Engineer: How does a small helical protein hold on to a surface crowded with carboxylates that water already solvates well? The site is on a dihydroorotase bacterial domain-containing protein from Bacteroidales.

Target: MKNKISAAFAALCLTVSPLEAQDLKTTTWSSFGVSFKAPSDITIEDDSEEGYIVSTPTYYITVQLLEGEGLKRSELASELKNIATDDEITEQSSVTEFELPQFYGVRLQGICDTEQCLYSYLLAKDESCGFYVSITYREKNDKKPEDILNSFKLEE

Starting 77-residue minibinder: MSEEFRRLYEEIRRLAVRLLYRYRFRLRRSGRGDPDPEELYEDILRRIRRMLARRGLQEFYPYMPEFERMVRELIAR

Predicted structure:
Amino acid sequence: MKNKISAAFAALCLTVSPLEAQDLKTTTWSSFGVSFKAPSDITIEDDSEEGYIVSTPTYYITVQLLEGEGLKRSELASELKNIATDDEITEQSSVTEFELPQFYGVRLQGICDTEQCLYSYLLAKDESCGFYVSITYREKNDKKPEDILNSFKLEE
Amino acid sequence: MSEEFRRLYEEIRRLAVRLLYRYRFRLRRSGRGDPDPEELYEDILRRIRRMLARRGLQEFYPYMPEFERMVRELIAR
């Protein structure tokens, strides 16, 4: 168990696994053909046209369709700031632009209630579709939310 | 009904879905079970009114009954 906290009885650590070291596994929102990688122990909270919402003990991940008609790359940052404010995210960072193989992206960090959250809009480079993504997590320096966000892919 | 209202309605629906599941998740993680449906309903409606006010969309306050019905339907699912 890495950076492990003392196991109560050190002789056998067979049942104590390093959950933070788990490999990420692909999960797919089939309604809109988008996938991403998350820790393998997900619970699907919603899987419908309303959204793809999954949780793990550590992460709460929400994906919703961003209406892509008429929305352009230049509008992403202001729209992301609007939705984060509507969601009452506090201590918002500035918006950062980034790029994935299939997406233009914008993201910000902030506080959702008492937890960290990473908010992002992803716009397909062919402008066929876009996605709102949010990831709620506990520790500010946890980098796995960025890994999850960076794993987004369009199916096919 | 205007295209502007249609876009707003869908935006509010997505907001309500986000709030509904986030609230349920937080309560379950804290061990307090599912939220009281009436408290959840009131909290979501309060958030919608704040969003309309913040965006200067007070002209849509007369449509609150439509948002209320939508939120009721989402919570009942």

Analyst: Every structure and outcome here comes from computation rather than experiment.

Engineer: Compare the start with a binder that swaps valine 17 to phenylalanine, tyrosine 21 to histidine and tyrosine 41 to valine. Which binds more tightly?

Analyst: The variant, by prediction, so it becomes the current lead. On helix 1, Val17 meets only target Glu50, while Phe17 also reaches Asp46, Gly51, Ile53 and Gln64. His21 trades contact with target Glu45 for a hydrogen bond to Asp46. Position 41 makes no steady contact. No swap can be credited alone.

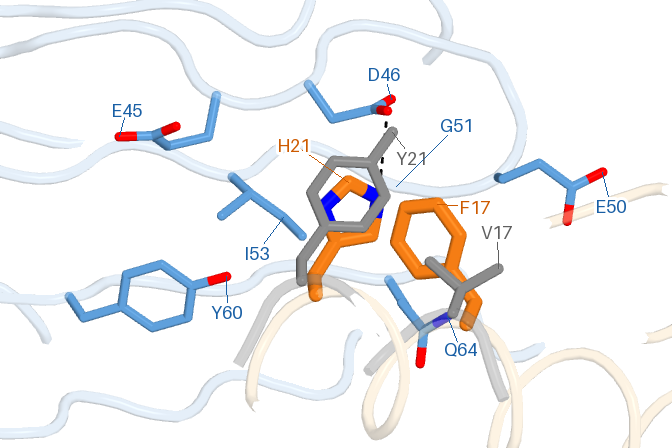
Valine 17 to phenylalanine and tyrosine 21 to histidine, old side chains gray and new orange, with target residues including Asp46, Glu50 and Ile53 blue. Throughout, dashed lines are the polar contacts of just the one model drawn; only those that persist from model to model count as bonds in the text.

Engineer: Does leucine 74 to tyrosine improve affinity?

Analyst: No, predicted affinity drops sharply. Leu74, on helix 4, only grazes target Glu50, and the variant has no reliable placement. The contacts don't explain why.

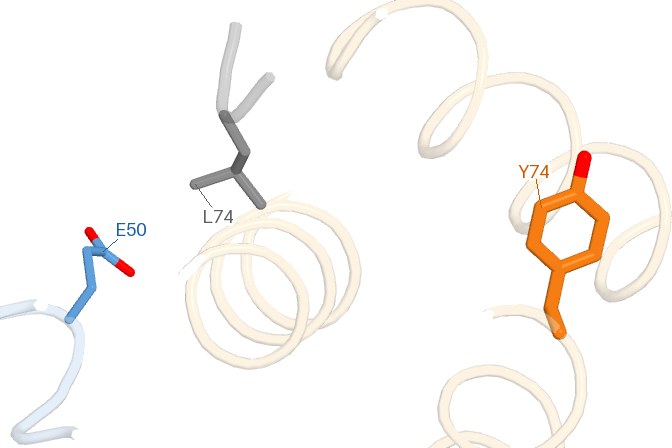
Leucine 74 to tyrosine near target Glu50, overlaid on the earlier pose.

Engineer: With phenylalanine 25 to asparagine, arginine 28 to lysine and arginine 55 to glutamate, would the binder lose grip?

Analyst: Yes, its modelled grip loosens. Asn25 still meets target Tyr60, and Lys28 keeps the salt bridge to Glu45. But Glu55 replaces a bridge to target Asp86 with like charges, a plausible cost.

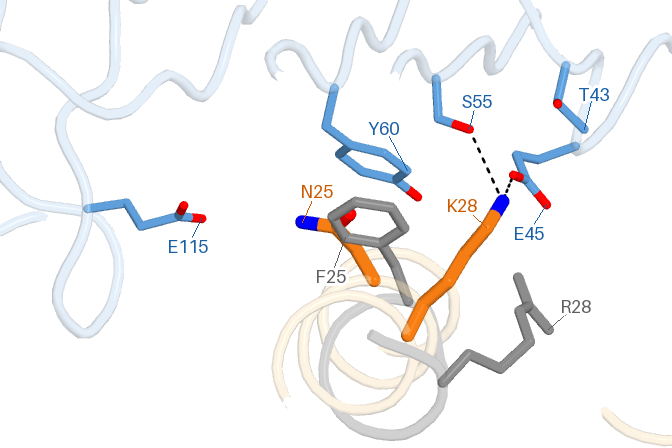
Phenylalanine 25 to asparagine and arginine 28 to lysine, with target Glu45, Ser55 and Tyr60.

Engineer: Would arginine 47 to tyrosine change binding?

Analyst: Yes, it is predicted to be far weaker. Arg47, on helix 2, bridges to target Glu88 and hydrogen-bonds to the Asp87 backbone. Losing its charge may be why the design finds no convincing fit.

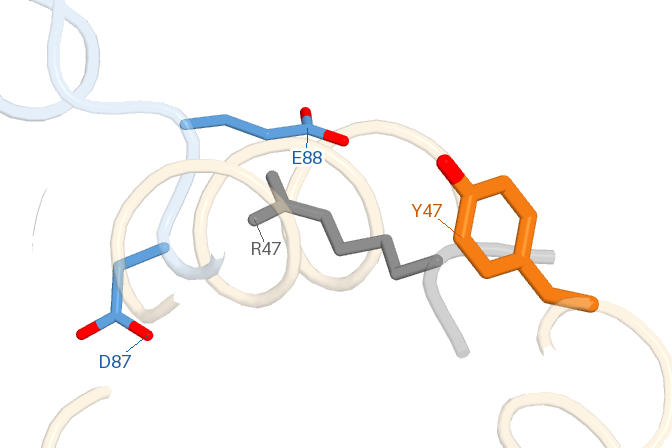
Arginine 47 to tyrosine near target Asp87 and Glu88, overlaid on the earlier pose.

Engineer: Would phenylalanine 25 to tyrosine tighten or loosen the grip?

Analyst: Tighten it, in the model, making this the current lead. Both rings rest against target Tyr60, so the contacts leave the hydroxyl's benefit unexplained.

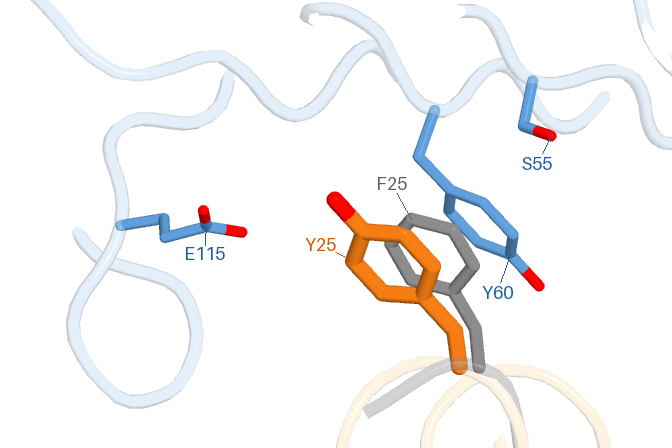
Phenylalanine 25 to tyrosine, with target Ser55, Tyr60 and Glu115.

Engineer: Which binds better, the current lead or a design with arginine 6 to leucine, arginine 13 to proline and arginine 28 to proline?

Analyst: The lead, by a wide computed margin. Position 6 has no steady contact, but the prolines remove bridges to target Glu50 and Glu45. Lacking backbone amide hydrogens, they probably also disturb helix 1.

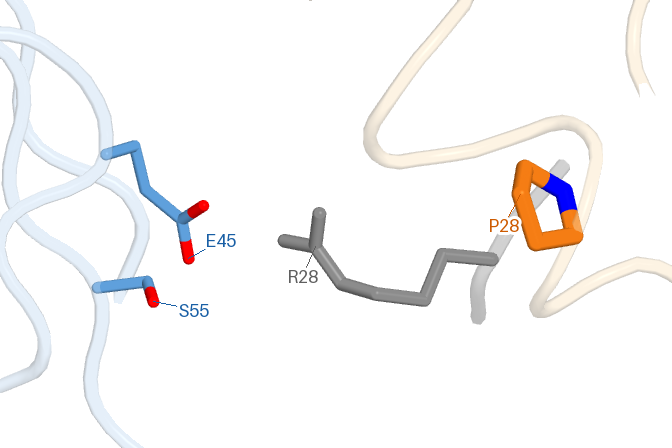
Arginine 28 to proline, with target Glu45 and Ser55.

Engineer: Do arginine 14 to aspartate, phenylalanine 17 to isoleucine and arginine 54 to alanine improve affinity?

Analyst: No, expected affinity falls steeply. Asp14 puts negative charge beside target Glu67, arginine's former partner. Ile17 touches only target Glu50, and Ala54 gives up Thr85 and Asp86. Any of these could contribute.

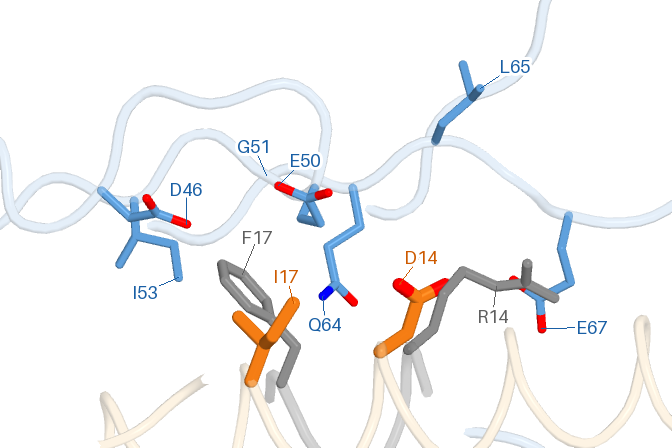
Phenylalanine 17 to isoleucine and arginine 14 to aspartate, with target Glu50, Gln64 and Glu67.

Engineer: Would arginine 7 to valine, arginine 14 to glutamate and histidine 21 to glutamine cost grip?

Analyst: Yes, the predicted grip loosens greatly. The swaps respectively remove bridges to target Glu69 and Glu67 and the hydrogen bond to Asp46, apparently leaving those carboxylates poorly matched.

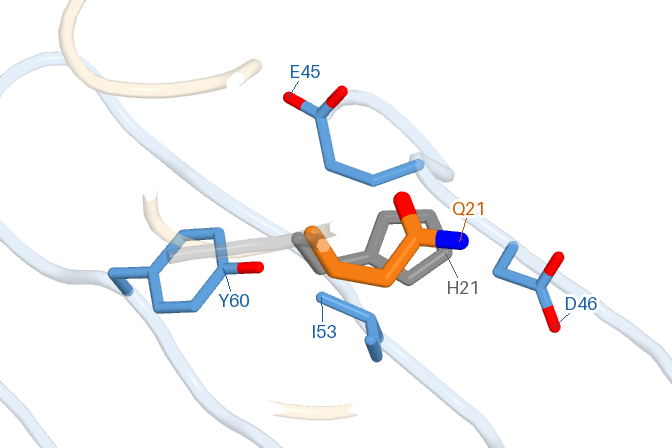
Histidine 21 to glutamine, with target Asp46, Ile53 and Tyr60.

Engineer: Would a design with phenylalanine 17 to lysine, arginine 29 to tyrosine and arginine 47 to lysine bind differently?

Analyst: Yes, much more weakly, by prediction. It replaces Phe17's broad packing surface and the arginines bridging target Glu115 and Glu88. Its placement is too uncertain to describe new contacts.

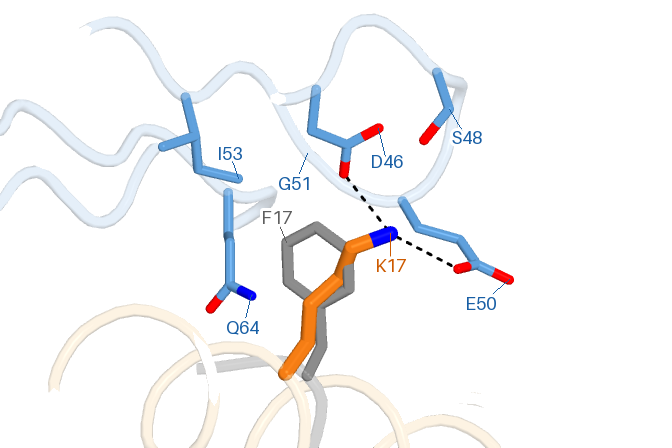
Phenylalanine 17 to lysine, with target Asp46, Glu50 and Ile53.

Engineer: Do phenylalanine 17 to arginine and tyrosine 25 to arginine tighten or loosen the hold?

Analyst: Loosen it greatly, in the model. New bridges form to target Asp46, Glu50 and Glu115, yet binder position 17 loses most of its packing and His21 loses its hydrogen bonds. Extra charge seems a poor substitute for the rings' fit.

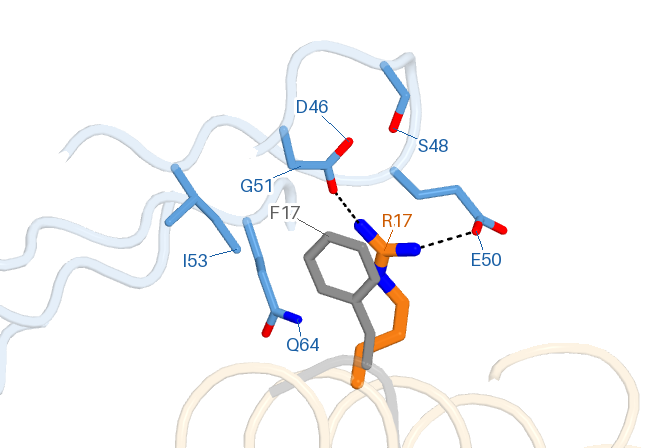
Phenylalanine 17 to arginine, with target Asp46, Glu50 and Ile53.

Engineer: Compare arginine 14 to lysine, arginine 26 to glycine and arginine 29 to glutamine with the current lead. Which holds tighter?

Analyst: The lead is predicted to, by far. Its arginines pair with target Glu67, Asp113 and Glu115, while the variant cannot be placed confidently. Two charges disappear, and glycine may weaken the helix.

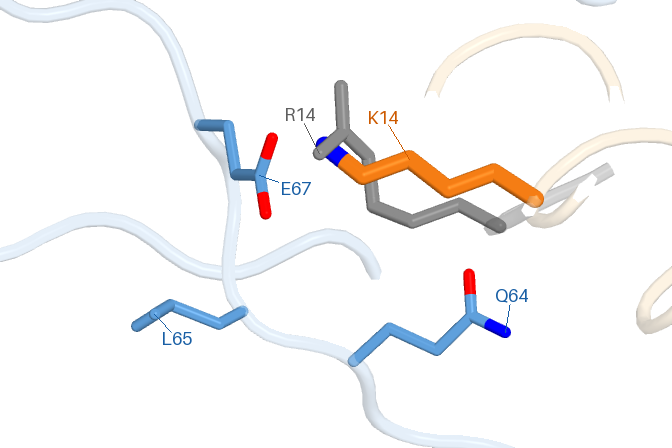
Arginine 14 to lysine, with target Gln64, Leu65 and Glu67.

Engineer: Does arginine 18 to leucine raise affinity?

Analyst: No, computed affinity drops sharply. Arg18 bridges to target Asp87, hydrogen-bonds to Gln64 and lies against Ile83 and Tyr132. Leucine can offer only packing, which may explain why no dependable pose emerges.

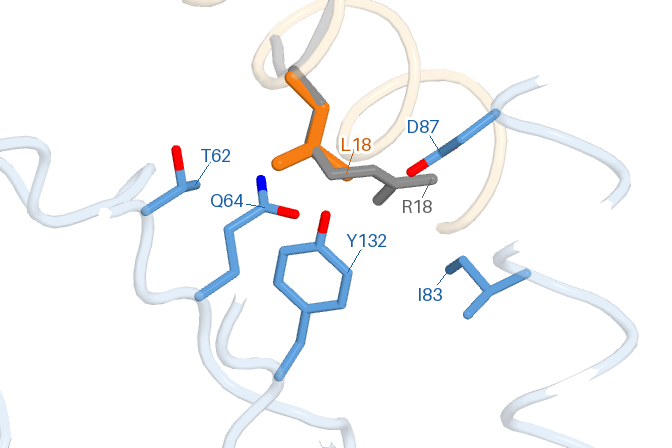
Arginine 18 to leucine near target Gln64, Asp87 and Tyr132, overlaid on the earlier pose.

Engineer: Would methionine 51 to lysine lose grip?

Analyst: Yes, a great deal, by prediction. Met51, on helix 2, lies against target Asp86. Lysine offers a complementary charge, yet the design has no clear placement. Crowding among the binder's nearby arginines is one possibility.

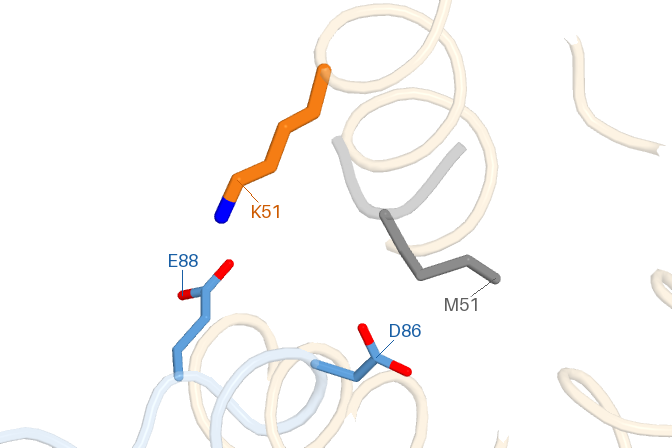
Methionine 51 to lysine near target Asp86 and Glu88, overlaid on the earlier pose.

Engineer: Would methionine 51 to histidine bind differently from the current lead?

Analyst: Yes, far more weakly in the model. His51 keeps contact with target Asp86 and adds a hydrogen bond, so the contacts don't account for it. Both results suggest that methionine's flexible, nonpolar chain suits this spot.

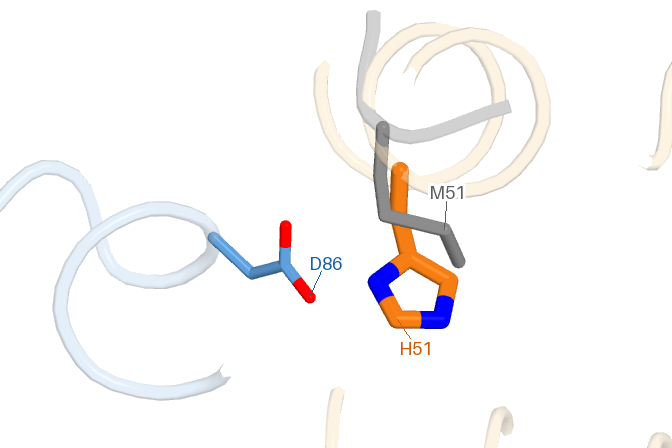
Methionine 51 to histidine, with target Asp86.

Engineer: Would leucine 15 to phenylalanine with alanine 53 to arginine tighten or loosen the grip?

Analyst: Tighten it, by prediction, and this becomes the current lead. Leu15 only brushes target Asp86 and Asp87, whereas the larger Phe15 sits against both. Arg53, like the alanine, makes no steady contact. Packing is a plausible cause, though neither swap is isolated.

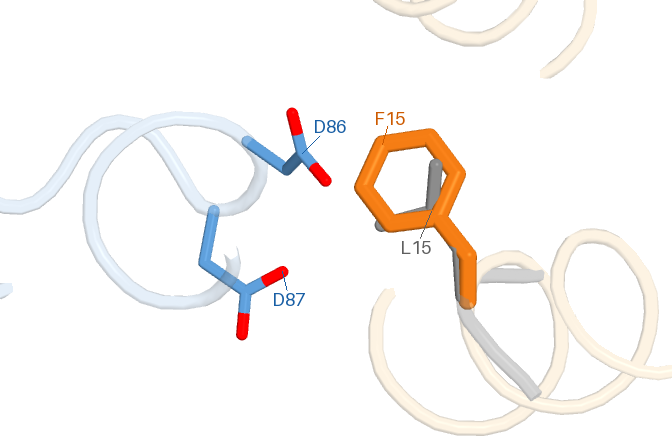
Leucine 15 to phenylalanine, with target Asp86 and Asp87.

Engineer: Which binds more tightly, that lead or a design with arginine 18 to tyrosine and arginine 22 to lysine?

Analyst: The lead, by a large predicted margin. Both arginines bridge to target Asp87, with hydrogen bonds to Gln64 and Tyr119 respectively. The variant has no trustworthy pose, perhaps because neither replacement reproduces a guanidinium group's bonding.

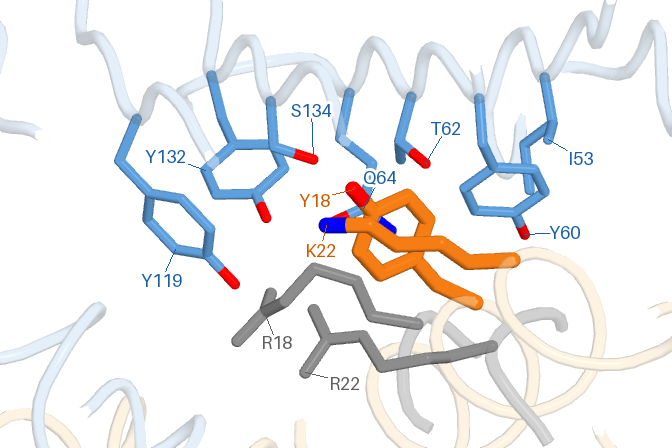
Arginine 18 to tyrosine and arginine 22 to lysine near target Gln64, Tyr119 and Tyr132, overlaid on the earlier pose.

Engineer: Which design is best overall?

Analyst: The one carrying Phe15, Phe17, His21, Tyr25, Val41 and Arg53, predicted to bind far better than the start.

Final sequence: MSEEFRRLYEEIRRFAFRLLHRYRYRLRRSGRGDPDPEELVEDILRRIRRMLRRRGLQEFYPYMPEFERMVRELIAR

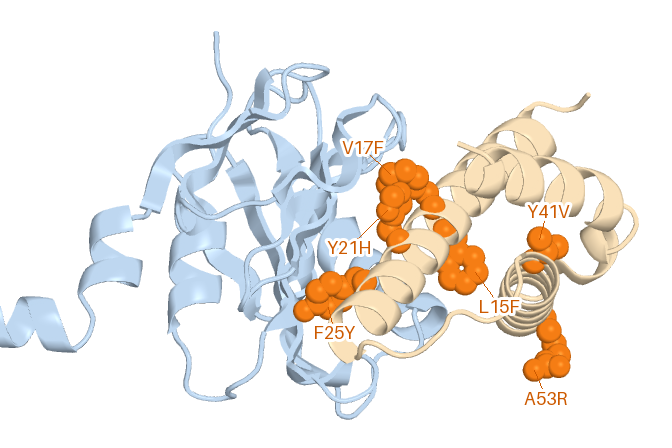
The final complex, target pale blue and binder pale orange, with side chains that differ from the start as orange spheres.

Engineer: So what does this target want from a binder?

Analyst: The predictions favor arginines facing its carboxylates. On helix 1, Arg18 and Arg22 share target Asp87, flanked by binder arginines 13, 14, 26, 28 and 29. On helix 2, Arg47 and Arg50 meet target Glu88, and Arg55 meets Asp86. Single swaps support only Arg18 and Arg47 individually.

Between those charges, the favored binder has rings: Phe15 against target Asp86 and Asp87, Phe17 over Gly51 and Ile53, His21 bonding to Asp46, and Tyr25 against Tyr60. It also keeps its own Met51 and Leu74. The predictions disfavor designs with acids at binder positions 14 or 55, prolines in helix 1, or positive charge in place of Phe17, even when new salt bridges form.